Substitutions in a minibinder against a streptococcal nucleotidyltransferase domain

The site on this Streptococcus nucleotidyltransferase domain-containing protein posed a mixed chemical problem. Exposed hydrophobic side chains on a helix lay beside an acidic loop, so a binder had to cover a greasy surface while accommodating carboxylates that are costly to bury unpaired.

Target: MVYAIEEIKDKIQPIAEKYKLPIVYLFGSYARNEADDESDIDIAVSVQDLDITGFELLDLEAEIKSSFSVPVDFLVVEDIELGKSPIAIQVKKNFEKEKVKLYETGSVRKRLLLS

Starting binder, 94 residues: MRKYLKVTYDKETGEVTEEYVEYSDEYIERLIEYHDNYHNPRYKLTLERFEDGGLAYRIIRNGKVVKFKPIFPVESENDKPDIDYARYLKVPLQ

Predicted structure:
């Protein structure tokens, strides 16, 4: 089974809203349009400026993984940015080149004018 | 898999939640790995580890603990350890 990117976006949106994530990216073979039946979905979430612990990060990971029938690789954008080894530097380069935005908050900071 | 009582205290709302959970050793190891690698410039996140296998997160803002989340190993859902909230409101010394 290979998900369409729009299906992936539809599943991610309610989770990203629940956790108030600033951005969620797709990367890897799905982002390159090269996914096959054995491909993992590679997802990176940003948690910039959130008041969360490791418990919330792992809960988020579990919710994302449970939304799909195929394996999901889960990364945190801020962890990718901090990688220092030669392998981690290459991962950063590949991520920046191929990332596709699944979600970005545009309304999290809005106040309701009437409420 | 090991059983825990998980507690969350939010100082700003006064809200307390208690929940019995089961976590694997791998899950606990991943919590520690995320803590060691996670950086957020707006606040400090500390992790205290206990000899019995429990742990506690604290979120520290402006030099004060604003939220904490300990987990306590338990043998059953009838175990209700006494929680010294004053201990967890203290900022750990580094």
């Amino acid at each position: 089974m290979v998900y369409a990117i729009e299906e992936i976006k539809d599943k991610i949106q309610p989770i990203a809203e629940k956790y108030k994530l600033p951005i969620v990216y797709l990367f890897g073979s799905y982002a390159r349009n090269e996914a096959d039946d054995e491909s993992d979905i590679d997802i990176a979430v940003s948690v910039q400026d959130l008041d969360i612990t490791g418990f919330e990060l792992l809960d988020l990971e579990a919710e994302i993984k449970s939304s799909f029938s195929v394996p999901v690789d889960f990364l945190v954008v801020e962890d990718i940015e901090l990688g220092k080894s030669p392998i981690a530097i290459q991962v950063k380069k590949n991520f920046e080149k191929e990332k596709v935005k699944l979600y970005e908050t545009g309304s999290v900071r809005k106040r309701l004018l009437l409420s | 898999m090991r059983k825990y009582l998980k507690v969350t205290y939010d100082k700003e709302t006064g809200e307390v939640t208690e929940e019995y959970v089961e976590y694997s050793d791998e899950y606990i190891e991943r919590l520690i790995e995320y803590h060691d690698n996670y950086h957020n410039p707006r606040y400090k996140l500390t992790l205290e580890r206990f000899e019995d296998g429990g742990l506690a997160y604290r979120i520290i803002r402006n030099g004060k603990v604003v939220k904490f989340k300990p987990i306590f190993p338990v043998e059953s859902e009838n175990d209700k350890p006494d929680i010294d909230y004053a201990r967890y409101l203290k900022v750990p010394l580094q």

All structures and effects on binding here were computed, from a prediction model's assessment of the interface, and none was measured. Each design was made from, and compared with, the best so far: the incumbent. All substitutions were in the binder.

Design 1. Y43P replaced a loop tyrosine hydrogen-bonded to the backbone of target Leu50 and Ile52, and K69R a strand lysine that touched target Thr53 and Phe55 and paired with Glu56. The modelled interface held about level, and the incumbent stayed. Pro43 lost the hydrogen bonds but rested on target Asp49 and Leu50, while Arg69 kept the salt bridge, which may have limited the cost.

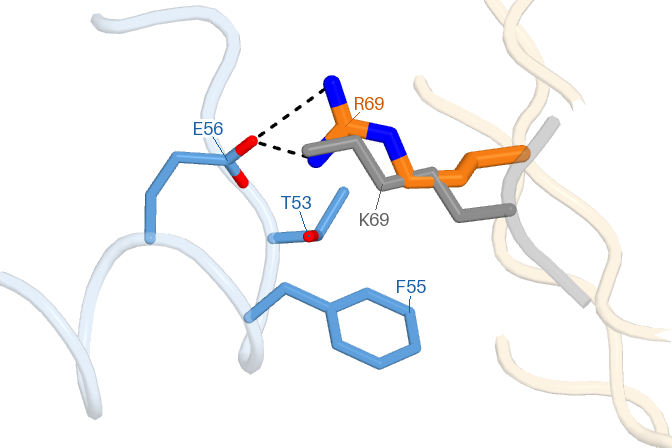
K69R near target Thr53, Phe55 and Glu56, with the old side chain gray, the new one orange and target residues blue. Each close-up shows one of several predicted models, with close polar atoms joined by dashes; the text counts only contacts that most of the models share.

Design 2. Y27A, L45D, R61F and K69R altered contacts with target Phe55 and Leu58, Thr53, Asp51, and Glu56, respectively. The modelled interface deteriorated sharply, leaving no reliable pose. Lost packing, a lost salt bridge and an added carboxylate near the acidic loop could each have contributed.

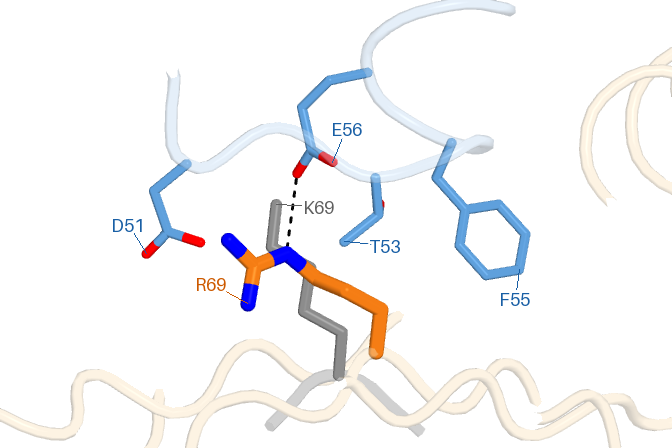
K69R beside target Asp51, Thr53, Phe55 and Glu56.

Design 3. Y34A shortened a helix residue lying on target Leu57 and Leu58, and N37K replaced one that grazed Asp79. E19S and V91P changed positions without steady target contact. The modelled interface improved, making this the incumbent. Ala34 only brushed target Leu58 and Lys37 had no steady partner, but binder Tyr38 gained contact with target Val76. Less bulk may have let the helix settle, though no substitution was isolated.

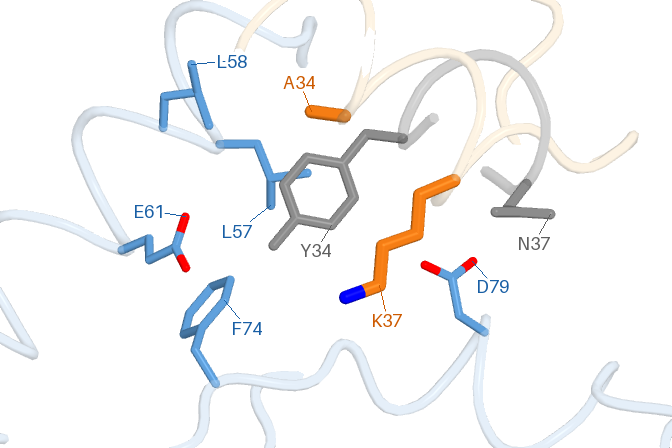
Y34A and N37K with target Leu57, Leu58, Glu61, Phe74 and Asp79.

Design 4. Y27L, R61N, K69R and I71T changed residues meeting target Leu58, Asp51, Glu56 and Phe55, respectively. The set was predicted to destabilize the complex severely, and its pose was uncertain. Asparagine lacked arginine's charge, and threonine probably covered Phe55 less well.

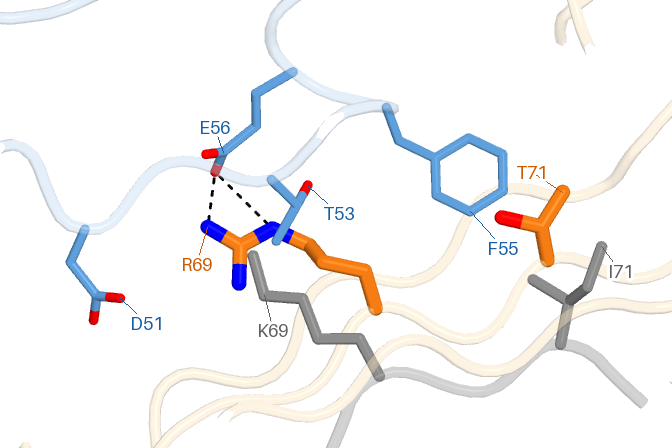
K69R and I71T with target Asp51, Thr53, Phe55 and Glu56.

Design 5. Y38M replaced a loop tyrosine touching target Leu57, Val76 and Asp79, and R2K a strand residue outside the interface. The pair was predicted to stabilize the complex and was carried forward. The pose shifted: Met38 lay against target Ile52, Thr53 and Leu57, and binder Ala34, His39 and Arg42 picked up target Gly54, Leu82 and Asp49, respectively. Flexible, nonpolar methionine plausibly fitted this hydrophobic spot better than a rigid ring.

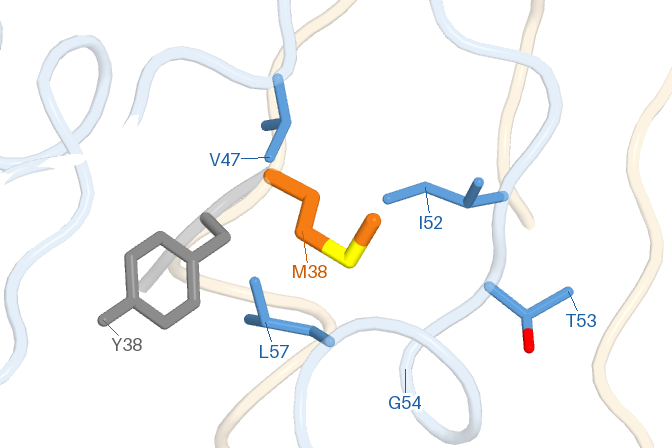
Y38M with target Val47, Ile52, Thr53, Gly54 and Leu57, the old binder superimposed on the new pose.

Design 6. K6E and R61I replaced strand residues that lay on target Phe55 and paired with Asp51, respectively. A large deterioration left the modelled interface without a dependable pose. Removing positive charge and adding negative charge probably suited this acidic site poorly.

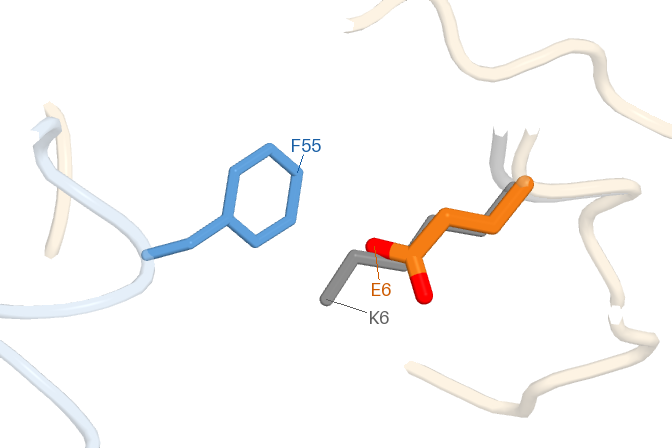
K6E near target Phe55, the variant placed on the earlier pose.

Design 7. Y43W, L45H, Y57P and R61L changed residues contacting the target's Leu50 and Ile52 backbone, Thr53, Thr53 through Phe55, and Asp51, respectively. The modelled interface deteriorated greatly. Trp43 touched target Asp49 and Asp51 without the old hydrogen bonds, His45 made only glancing contacts, Pro57 lost target Gly54, and Leu61 had no steady partner. Proline may also have distorted its strand.

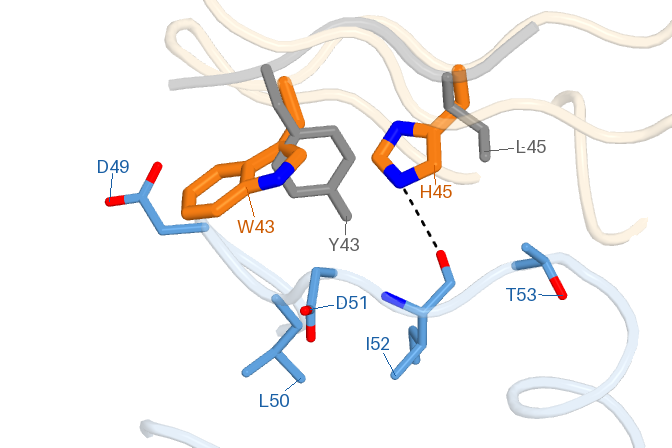
Y43W and L45H along target Asp49 through Thr53.

Design 8. Y27E and Y57S replaced rings covering target Leu58 and Thr53 through Phe55. In the binder's loop, P41S changed a residue skimming target Gln48, and R42N one hydrogen-bonded to the Asp49 backbone. Predicted destabilization was severe, with no trustworthy pose. Glutamate and serine were probably poor covers for the hydrophobic helix.

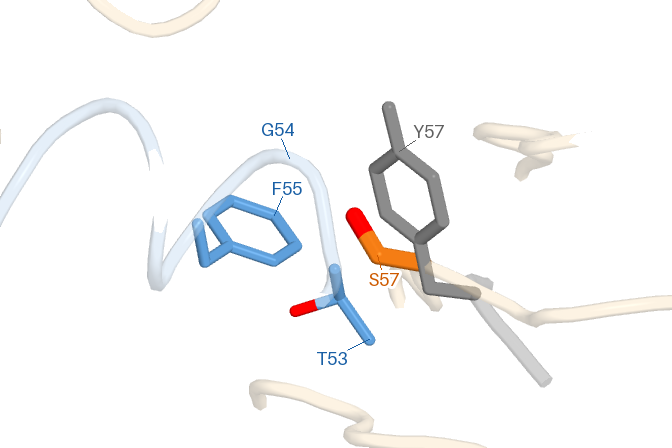
Y57S opposite target Thr53, Gly54 and Phe55.

Design 9. L31W replaced a helix leucine seated on target Gly54, Phe55 and Leu58, while P41H changed the proline near Gln48. The modelled interface deteriorated so far that the binder could not be placed with confidence. Tryptophan may have been too large for that seat, although His41 could have contributed.

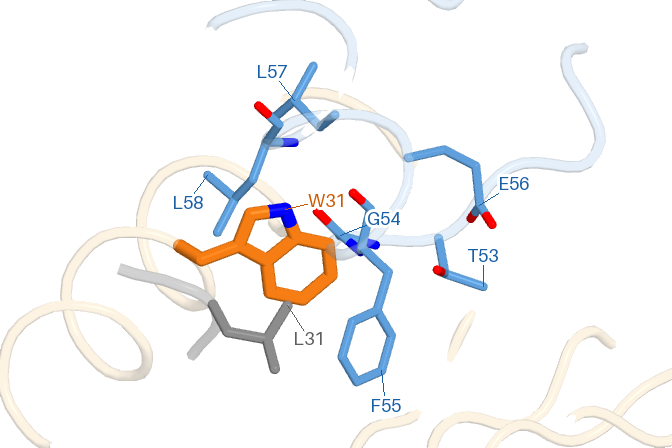
L31W against target Thr53 through Leu58, the variant placed on the earlier pose.

Design 10. A34Y, M38N and Y43P changed residues on target Gly54, on Ile52, Thr53 and Leu57, and on the Leu50 and Ile52 backbone, respectively; D82K lay outside the interface. Together they were predicted to destabilize the complex greatly. In a shifted pose, Tyr34 reached target Leu57, Leu58 and Glu61, but Asn38 lay on Asp79 and Pro43 scarcely engaged the loop. The new contacts apparently did not repay the lost methionine packing and hydrogen bonds.

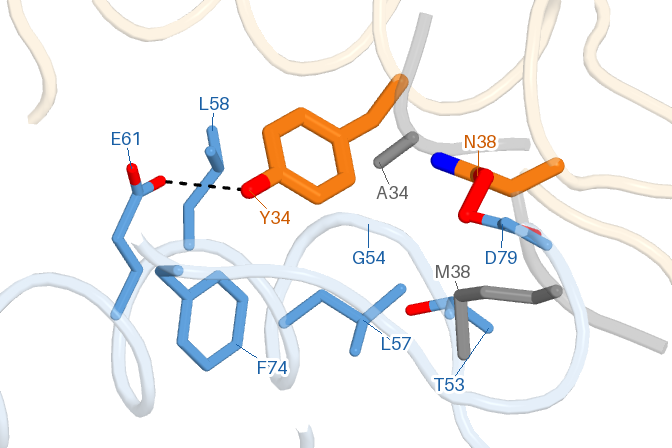
M38N and A34Y with target Thr53, Gly54, Leu57, Leu58, Glu61, Phe74 and Asp79.

Design 11. R30K changed a helix arginine that lay on target Leu58 and paired with Glu61, and I59R a strand isoleucine against Asp51, Ile52 and Thr53. The modelled interface deteriorated drastically and no convincing pose emerged. Extra positive charge was not enough, perhaps because position 59 needed a closely fitting nonpolar side chain.

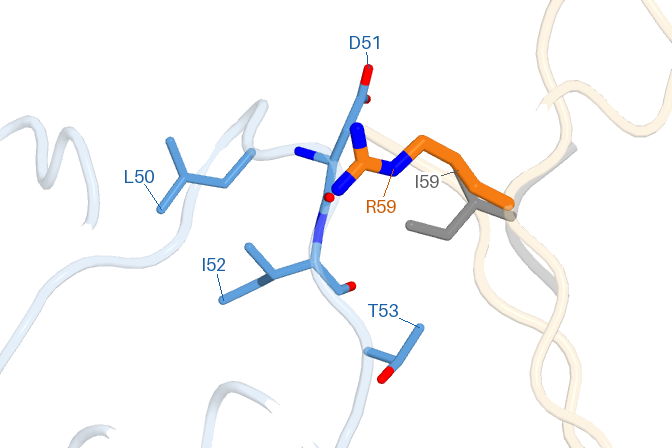
I59R beside target Leu50 through Thr53, the variant placed on the earlier pose.

Design 12. R30H and L31F altered helix residues on target Leu58, while M38I and I59V altered residues on Ile52 and Thr53. These were predicted to destabilize the complex heavily, leaving the pose unresolved. Three swaps stayed hydrophobic, suggesting that shape mattered, but histidine probably also forfeited the salt bridge to target Glu61.

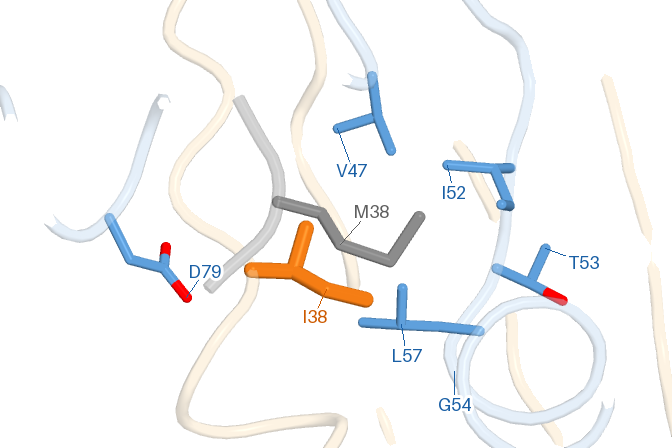
M38I with target Val47, Ile52, Thr53, Gly54, Leu57 and Asp79.

Design 13. Y27E and A34Y changed helix residues touching target Leu58 and Gly54, respectively. Deterioration of the modelled interface was again large, with no credible pose. A carboxylate beside leucine, a ring crowding glycine, or both could have been responsible.

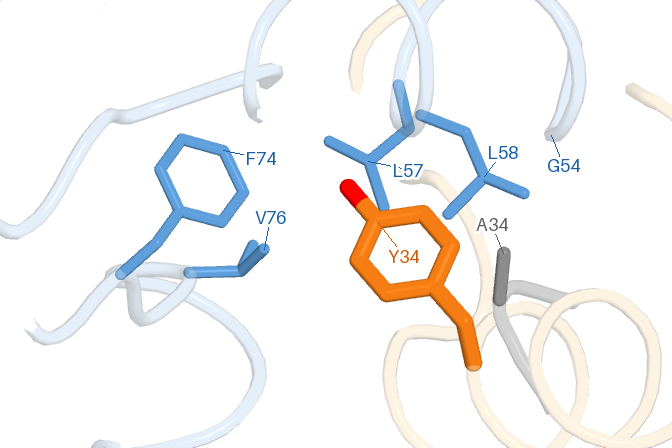
A34Y with target Gly54, Leu57, Leu58, Phe74 and Val76, the variant placed on the earlier pose.

Design 14. Y23H replaced a strand tyrosine on target Phe55, and R42K the arginine bonded to the Asp49 backbone. The modelled interface deteriorated. Lys42 traded that hydrogen bond for a salt bridge with Asp49, while His23 had no steady contact. Reduced cover over Phe55 was a plausible cause.

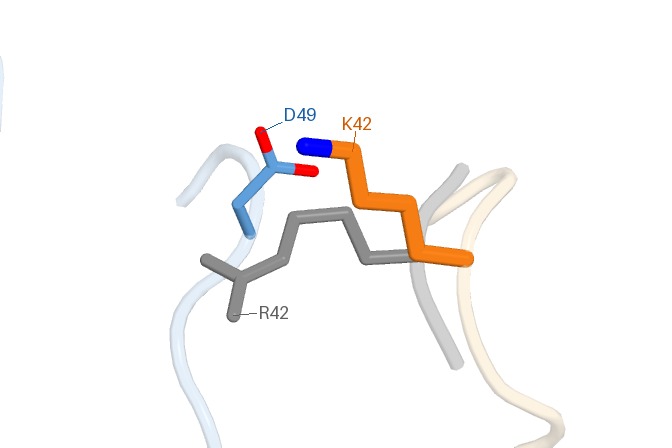
R42K next to target Asp49.

Design 15. P41G replaced the loop proline near target Gln48, and P70A a strand proline without steady target contact. The modelled interface improved, and this became the incumbent. Neither new residue gained a contact, but binder Lys67 formed a salt bridge with target Glu56 and Lys69 packed against it. Binder Tyr43 lost its bond to target Ile52, and Leu45 loosened from Thr53. Extra backbone freedom may have let the lysines approach.

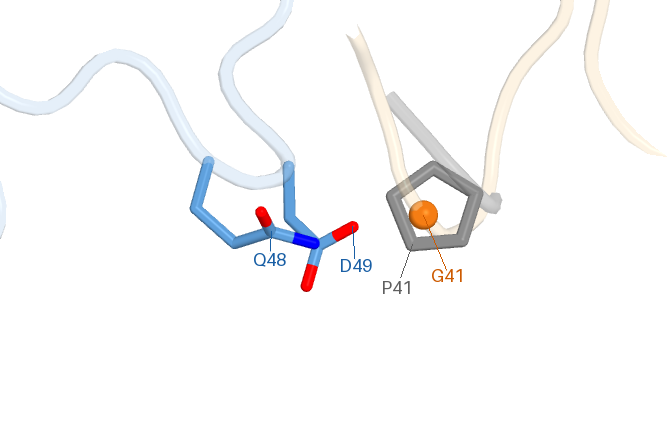
P41G near target Gln48 and Asp49.

Design 16. L31Y changed the leucine on target Phe55 and Leu58, and L45R a strand residue brushing Ile52 and Thr53. Severe destabilization was predicted, and the binder's placement was unreliable. As with tryptophan and phenylalanine, a ring at position 31 may not have fitted.

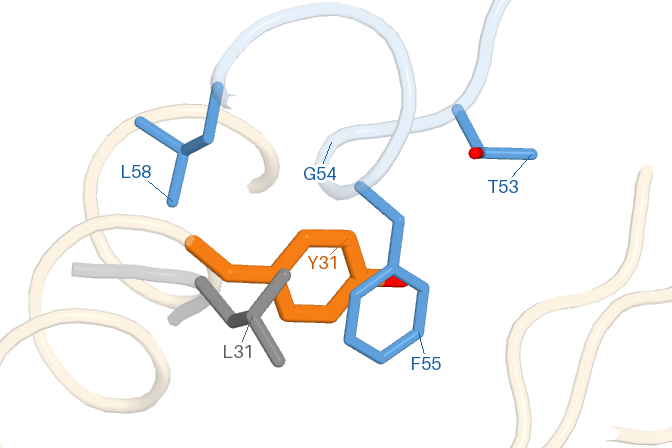
L31Y with target Thr53, Gly54, Phe55 and Leu58.

Design 17. A34L enlarged the residue on target Gly54, and R61Q replaced the arginine that paired with Asp51 and bonded to the Asp49 backbone. The pair was predicted to destabilize the complex. Leu34 reached target Leu57 and Leu58, but Gln61 had no steady contact and binder Lys67 lost target Glu56. The lost salt bridges probably outweighed the added packing.

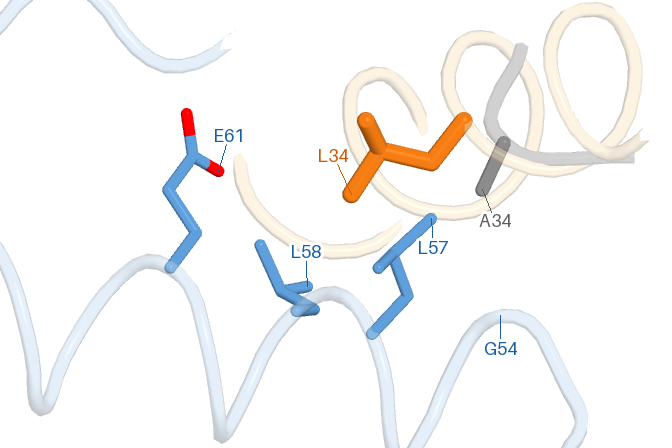
A34L with target Gly54, Leu57, Leu58 and Glu61.

Design 15 was the best overall, with a confidently modelled interface greatly improved over the start. It carried R2K, E19S, Y34A, N37K, Y38M, P41G, P70A and V91P.

Final binder: MKKYLKVTYDKETGEVTESYVEYSDEYIERLIEAHDKMHNGRYKLTLERFEDGGLAYRIIRNGKVVKFKAIFPVESENDKPDIDYARYLKPPLQ

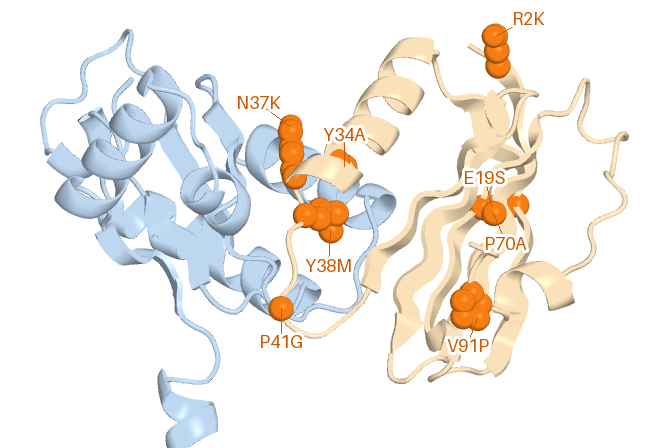
The final complex, with the target pale blue, the binder pale orange and side chains differing from the start as orange spheres.

Because substitutions always came in groups, preferences at single positions remained inferences. The predictions favored nonpolar cover over target Phe55 and Leu58, from binder Tyr23, Tyr27, Leu31, Tyr57 and Ile71. They favored a small residue at binder position 34 opposite target Gly54, with flexible Met38 and branched Ile59 against target Ile52 and Thr53. Around this core, they favored positive side chains placed to meet the target's acids: Arg42 at Asp49, Arg61 at Asp51, Lys67 and Lys69 at Glu56, and Arg30 at Glu61. Judging by the designs that lost ground, the things to avoid were aromatics at binder position 31, renewed bulk at 34, loss of Tyr27, Tyr57 or Arg61, and new carboxylates facing the site.